The target is a DUF3630 family protein from Oceanospirillaceae. Its site spans strands, loops and helices, and mixes many acidic side chains with several tryptophans.

Target sequence: MTEHFPDIEIYIMKADPAAVRQWLQDALQQPLQTLKENAGSHHWQVQVKDNSMDIFLNENAEKNFASLWFKQNLTPWATDLDCGRAAHAALSSEVRCSDSGWQEEHDGDEPGWIKLIRGEEKPFDWV

The starting design is a helical minibinder of 80 residues: SPELEREVRAELDKLRAQVRRAERNGASLAEMRRIDADLDALQDIVMARLVLEARARFRGKVQYLLYNIQKLIREKEAAQ

Modelled complex:
Amino acid sequence: MTEHFPDIEIYIMKADPAAVRQWLQDALQQPLQTLKENAGSHHWQVQVKDNSMDIFLNENAEKNFASLWFKQNLTPWATDLDCGRAAHAALSSEVRCSDSGWQEEHDGDEPGWIKLIRGEEKPFDWV
Amino acid sequence: SPELEREVRAELDKLRAQVRRAERNGASLAEMRRIDADLDALQDIVMARLVLEARARFRGKVQYLLYNIQKLIREKEAAQ
Repeated sequence: MTEHFPDIEIYIMKADPAAVRQWLQDALQQPLQTLKENAGSHHWQVQVKDNSMDIFLNENAEKNFASLWFKQNLTPWATDLDCGRAAHAALSSEVRCSDSGWQEEHDGDEPGWIKLIRGEEKPFDWV
Repeated sequence: SPELEREVRAELDKLRAQVRRAERNGASLAEMRRIDADLDALQDIVMARLVLEARARFRGKVQYLLYNIQKLIREKEAAQ
């Protein structure tokens, strides 16, 4: 059974918050409301039908990478990778995400990473 | 930090046991909503305080438990 991930997180190289916001409004066909904003940190909220979705952009999550986290997955994307593909296509920036979905697994499986760059998808070790 | 990861792991293990007991034995809506709130708080800690591999690892485990407890809540609400 294929299900939407309960949340989504991707990383975007040198993300421009205005461009990310505009992309998300276009993709979700809904306006994003800013609930909190300070230098480099953004909390947006969007209404999807009868539910709200919290979206967090942290421009300085990692060196040269912002994190974008959808706390409740009310997006059209089932997985981090699906979202990453859309972000890379829309923003052209390098996008990174974990390569595993949520699952029952305990300590045996560590997530790997995928980078999306110049239209290609490549596994890599992010250290 | 190793200390934070250890604390997150301990809370995760405690909440996992609570979810599994609710699955086996049933639980009141109030108890299940309390478990859901504790998992939500743990998710916020993971996403605010952990980075990269630790963040991704614990994010997935917490989400799995959130999915399961929310399913139990929905089933209980539907049954009245």

All structures and effects on binding described here are computed, and none comes from a laboratory measurement. Edits always name binder residues, and each variant is built on and compared with the reference, the best design so far.

## Variant 1

What does Arg59→Ala/Tyr64→Lys do?

Prediction: The modelled interaction gets far weaker. In the reference, these third-helix residues hold separate patches: Arg59 forms salt bridges with target Asp7 and Asp80, while Tyr64 lies against target Trp102, Gln103 and Glu104. The variant cannot be placed reliably, and either loss could contribute.

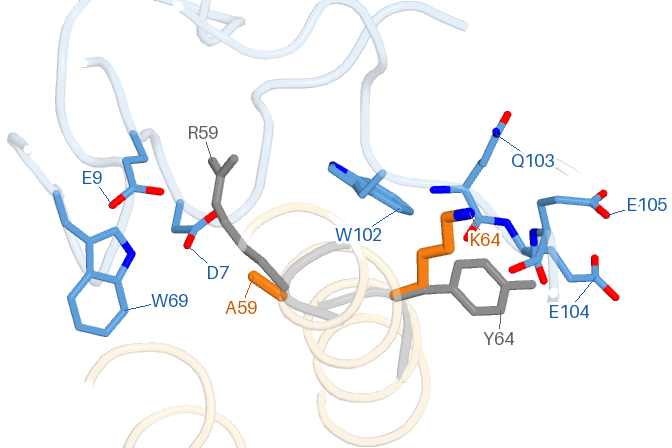
Arg59→Ala/Tyr64→Lys is laid onto the reference pose near target Asp7 and Trp102, with old side chains gray, new ones orange and target residues blue. Only one of the repeated predictions is pictured each time, with dashes for its possible hydrogen bonds; the text goes by what most predictions agree on, which may be fewer bonds.

## Variant 2

How does Glu53→Ser fare?

Prediction: It scores level with the reference and is not kept. Serine removes a negative charge near target Glu110 and still touches target Pro111, suggesting that repulsion at the start of the third helix costs little.

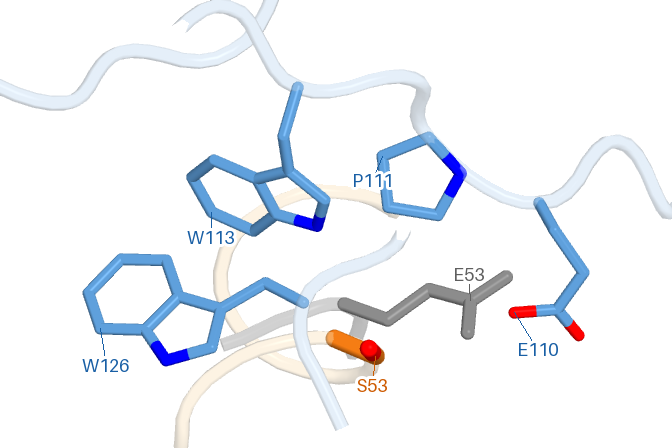
Glu53→Ser is shown beside target Glu110 and Pro111.

## Variant 3

What follows from Arg16→Leu/Leu52→Lys?

Prediction: The modelled interaction is essentially unchanged, so the reference stays. Binder position 16, in the first helix, has no lasting contact either way. In the binder's loop, Lys52 keeps leucine's contacts with target Glu62, Trp113 and Trp126, and hydrogen-bonds to the target backbone at Trp126 and Val127. Its long carbon chain may stand in for leucine.

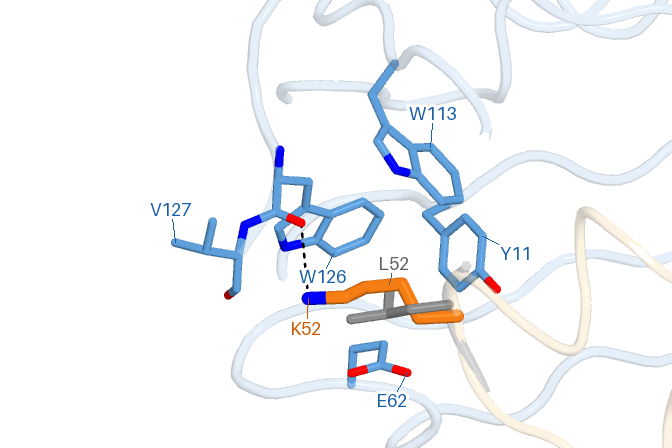
Leu52→Lys appears among target Glu62, Trp113, Trp126 and Val127.

## Variant 4

Where does Gln43→Tyr/Tyr67→His rank?

Prediction: It scores below the reference. On the second helix, Tyr43 trades contact with target Trp69 for a hydrogen bond to target Asp7. On the third, His67 still meets target Trp102 but loses the hydrogen bond to target Glu3. Binder Asp40 also loses its salt bridge to target Lys71. Neither edit can be blamed alone.

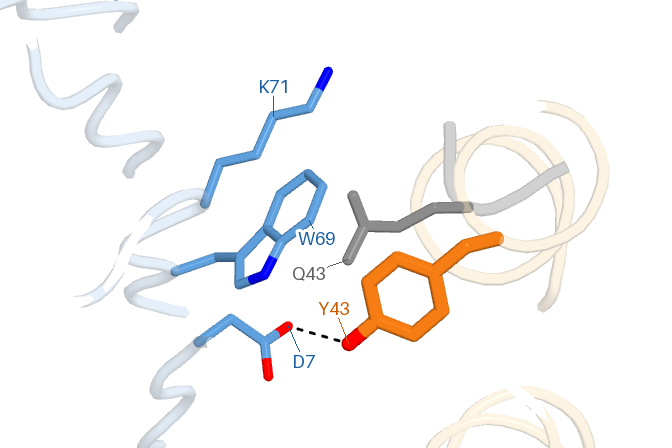
Gln43→Tyr is drawn with target Asp7, Trp69 and Lys71.

## Variant 5

What happens with Asp44→Glu/Arg59→Tyr?

Prediction: A much weaker modelled interaction results. The binder sits differently, and neither new residue holds a contact. Gone are the salt bridges from second-helix Asp44 to target Lys71 and from binder Arg59 to target Asp7 and Asp80.

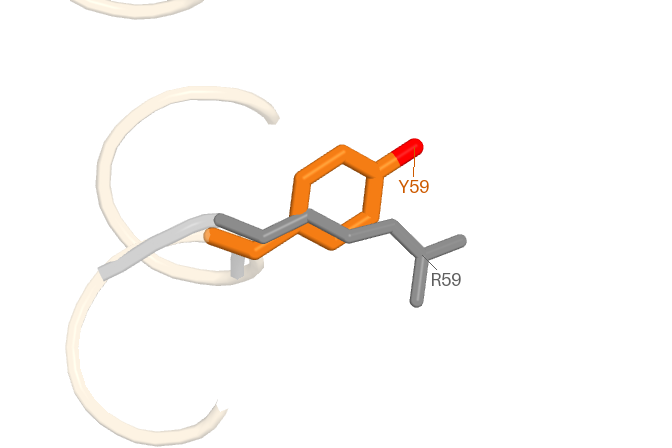
Arg59→Tyr is shown with the old binder laid onto the new pose and no target residue near enough to draw.

## Variant 6

How does Arg16→Lys/Arg57→Lys/Arg59→Asn compare?

Prediction: It falls far below the reference. In an altered pose, binder Lys16 pairs with target Glu9, and binder position 57 leaves target Glu110 for the backbone of target Asn60. These contacts apparently cannot compensate for binder Asn59, which finds no stable partner.

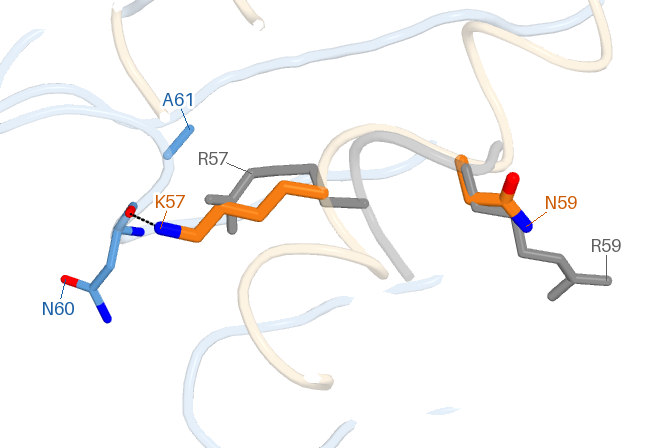
Arg57→Lys/Arg59→Asn appears with target Asn60 and Ala61, the old binder laid onto the new pose.

## Variant 7

What is the effect of Lys61→Ser?

Prediction: The variant roughly ties with the reference, which stays. Third-helix Lys61 hydrogen-bonds to the backbone of target Glu105, whereas serine only grazes target His106. That bond therefore seems dispensable.

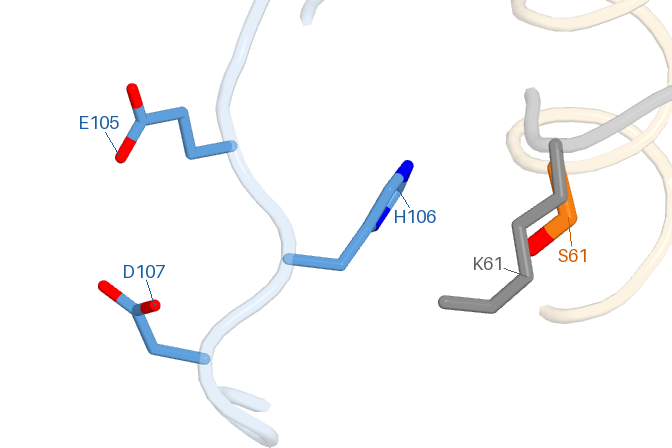
Lys61→Ser is shown near target Glu105, His106 and Asp107.

## Variant 8

What does Arg59→Asn do alone?

Prediction: The modelled interaction becomes far weaker. Short, neutral asparagine loses the salt bridges to target Asp7 and Asp80, and the pose changes. With no other edit involved, this points to binder Arg59 as an anchor in the acidic patch.

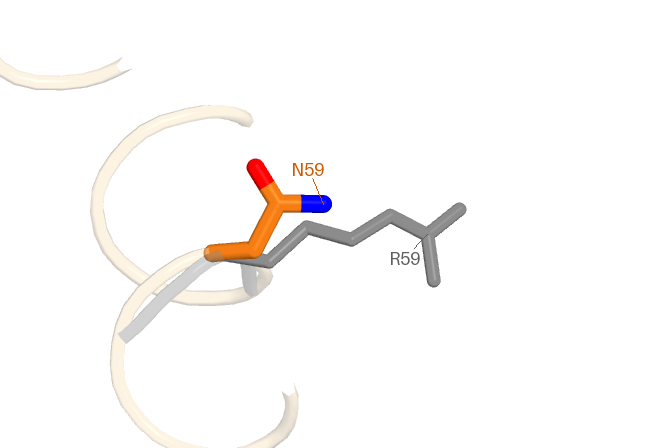
Arg59→Asn is shown with the old binder laid onto the new pose and no target residue within drawing range.

## Variant 9

How does Lys61→His fare?

Prediction: It scores above the reference and replaces it. His61 rests against target Glu105 instead of bonding to its backbone, while binder Arg57 loses its salt bridge to target Glu110. Since serine brought no gain, the ring's fit against this target loop may be what helps.

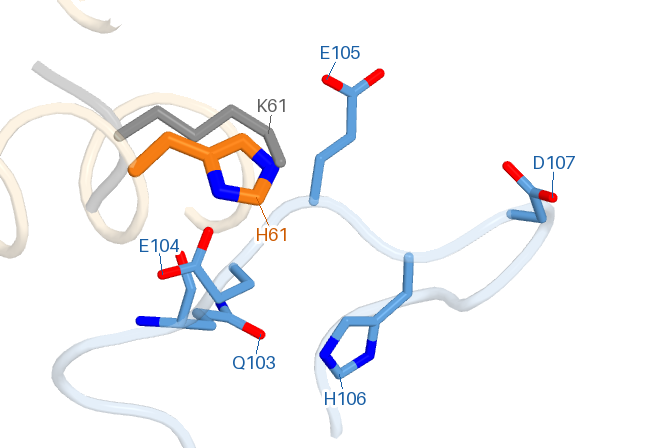
Lys61→His is drawn beside target Glu104, Glu105 and His106.

## Variant 10

What follows from Arg59→Tyr/Leu66→Tyr?

Prediction: The pair scores far below the reference. The binder shifts, neither tyrosine settles on the target, and the contact between binder Leu66 and target Pro6 disappears. Losing the arginine's charge is probably sufficient explanation, leaving the effect of Tyr66 unknown.

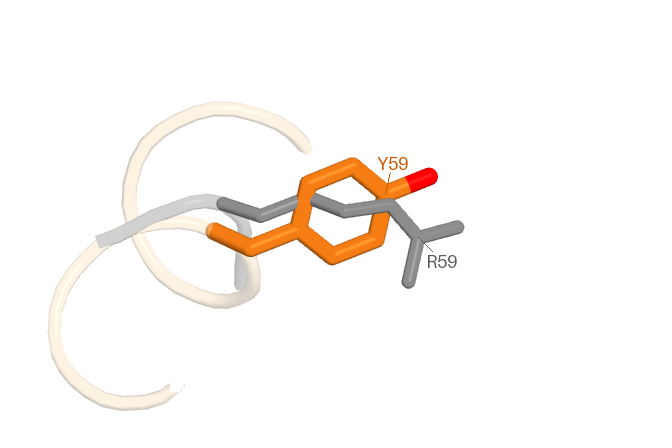
Arg59→Tyr appears with the old binder laid onto the new pose, too far from target residues for any to be drawn.

## Variant 11

Where does Arg9→Glu/Gln63→Trp rank?

Prediction: It lands below the reference. First-helix position 9 gives up a salt bridge with target Glu105. On the third helix, Trp63 keeps target Phe5 and Pro6 and reaches target Trp102, but lacks glutamine's hydrogen bonds to target Asp7. Either polar loss could matter.

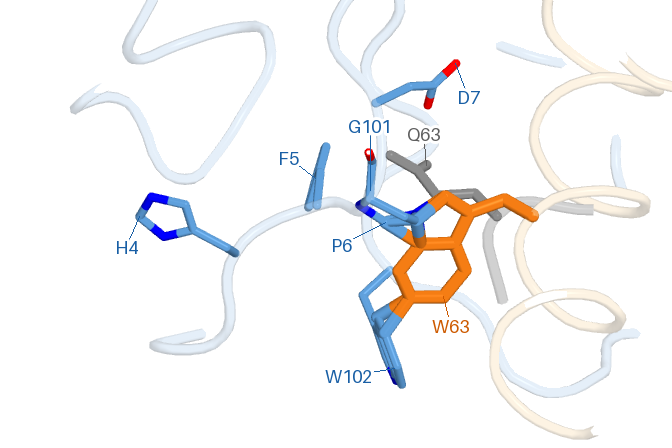
Gln63→Trp is shown among target Phe5, Pro6, Asp7 and Trp102.

## Variant 12

What happens with Gln43→Trp/His61→Thr/Tyr67→Arg?

Prediction: The modelled interaction weakens sharply. In the reference, Gln43 meets target Asp7 and Trp69, His61 meets target Glu105, and Tyr67 meets target Glu3 and Trp102. No dependable pose emerges, so contacts cannot show which change matters most.

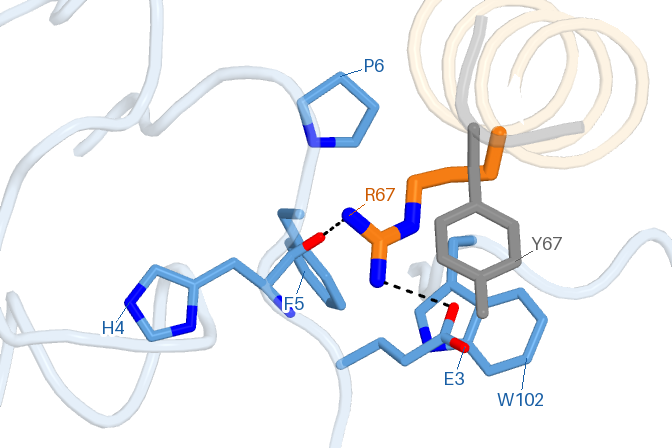
Tyr67→Arg is drawn with target Glu3, Pro6 and Trp102.

## Variant 13

How does Arg16→His/Gln43→Trp/Tyr67→Trp compare?

Prediction: It scores far below the reference. His16 turns a salt bridge with target Glu105 into a hydrogen bond, and Trp67 still bonds to target Glu3. Trp43 touches target Asp7, Trp69 and Lys71 without glutamine's hydrogen bond. Binder Arg59 loses its bond to the target Asp7 backbone, so added bulk may disturb the anchor.

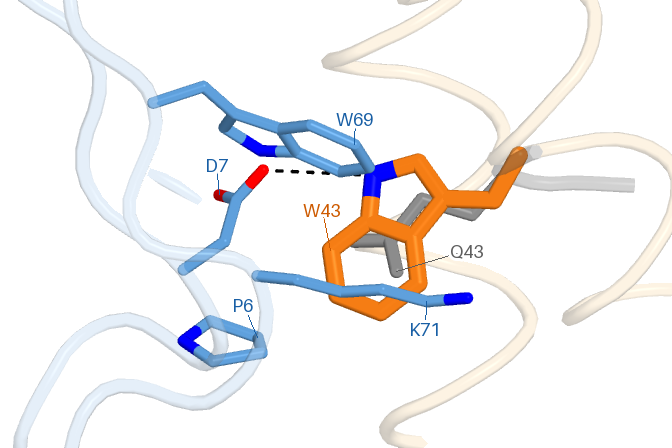
Gln43→Trp appears beside target Asp7, Trp69 and Lys71.

## Variant 14

What does Gln43→Arg/Gln63→Met do?

Prediction: The modelled interaction gets stronger, and both edits carry forward. Arg43 stays against target Trp69, forms a salt bridge with target Asp7 and bonds to the backbone of target Lys71. Met63 exchanges hydrogen bonds to target Asp7 for packing that extends to target Trp102. Extra positive charge plausibly suits this acidic area, though neither edit is tested alone.

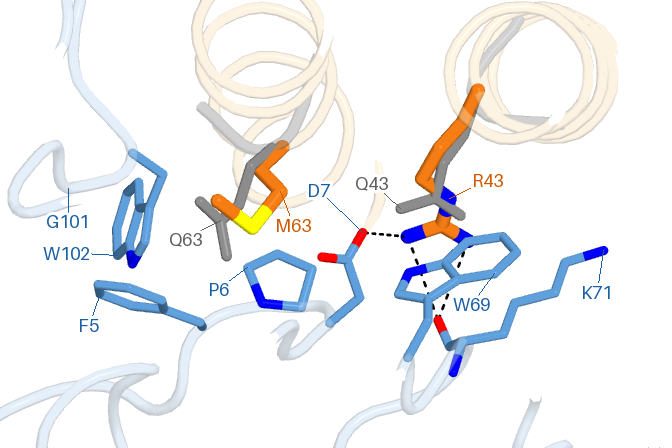
Gln43→Arg/Gln63→Met is shown with target Asp7, Trp69, Lys71 and Trp102.

## Variant 15

What is the effect of Leu52→Phe/Arg59→Lys/Gly60→Ala?

Prediction: The variant ranks far below the reference. Phe52 adds contact with target Tyr11, and Ala60 with target Pro111. Lys59 stays positive but pairs with target Glu9 instead of Asp7 and Asp80. Spanning those aspartates may take arginine's longer, forked side chain, although the other edits could share the blame.

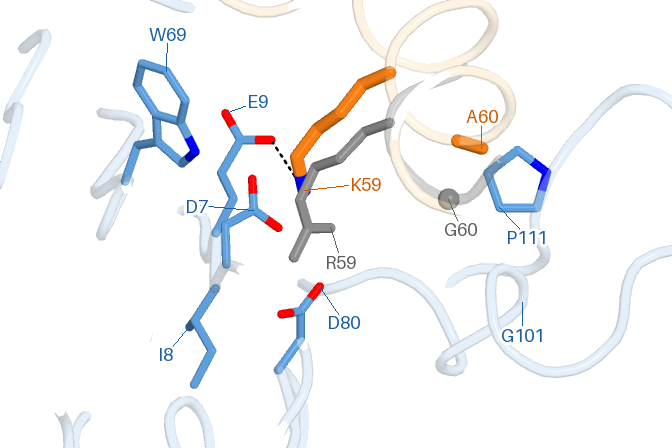
Arg59→Lys/Gly60→Ala is drawn with target Asp7, Glu9, Asp80 and Pro111.

## Variant 16

How does Glu53→Pro/Arg57→Tyr/Met63→Gln fare?

Prediction: A stronger modelled interaction makes this the reference. Gln63 regains hydrogen bonds to the side chain and backbone of target Asp7, while Pro53 and Tyr57 only brush the target. Binder Leu52 and Arg55 both gain contact with target Tyr11. The restored bonds may help, as may a rigid proline at the helix start, but their shares cannot be separated.

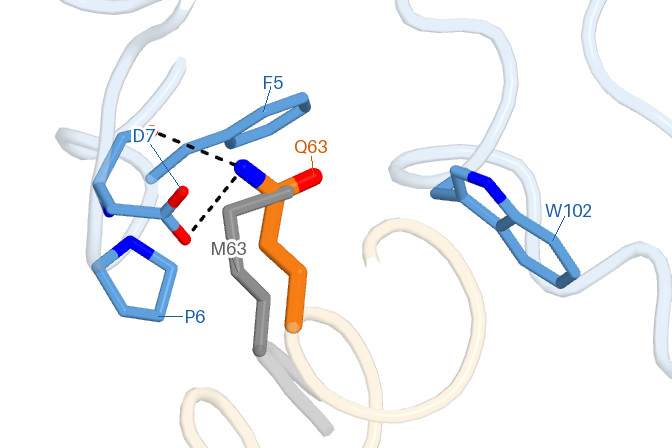
Met63→Gln appears among target Phe5, Pro6, Asp7 and Trp102.

## Variant 17

What follows from Gln63→His?

Prediction: The modelled interaction gets weaker. Histidine keeps a hydrogen bond to the side chain of target Asp7 and adds contact with target Trp102, but loses the backbone bond. Glutamine's flexible amide probably serves both bonds better.

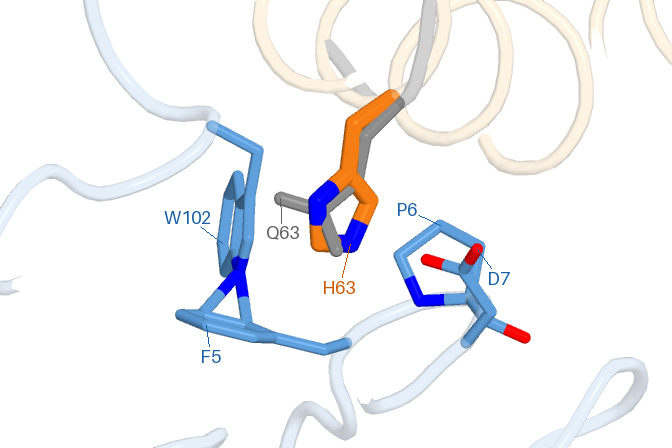
Gln63→His is shown beside target Phe5, Pro6, Asp7 and Trp102.

## What the target wants

Variant 16 is the best overall, with a predicted interaction far stronger than the starting design's. It carries Gln43→Arg/Glu53→Pro/Arg57→Tyr/Lys61→His.

Final sequence: SPELEREVRAELDKLRAQVRRAERNGASLAEMRRIDADLDALRDIVMARLVLPARAYFRGHVQYLLYNIQKLIREKEAAQ

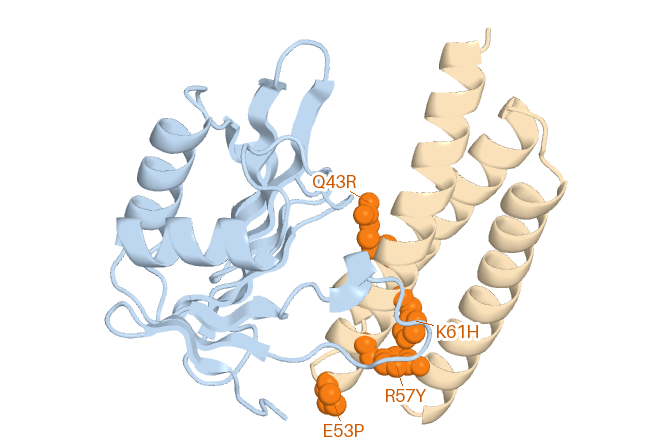
The final complex shows the target in pale blue and the binder in pale orange, with side chains that differ from the start as orange spheres.

Above all, the predictions favor arginine at binder position 59, bridging target Asp7 and Asp80. Every variant replacing it scores far lower, even one with lysine. They also favor surrounding target Asp7 with binder Arg43 and Gln63, although Met63 appears in one improved variant. At binder position 61, histidine is preferred to lysine or serine.

Around this core, binder Asp40 and Asp44 pair with target Lys71, and binder Tyr67 hydrogen-bonds to target Glu3. Nonpolar or aromatic binder residues Met47, Leu52, Ala56 and Tyr64 cover the target's tryptophans. None of these positions is tested alone, and binder positions 52 and 53 tolerate quite different side chains.

The predictions argue against trading hydrogen bonds for ring packing at binder position 63. Less certainly, since those edits come in groups, they also disfavor large aromatics at binder position 43 and replacing binder Tyr67.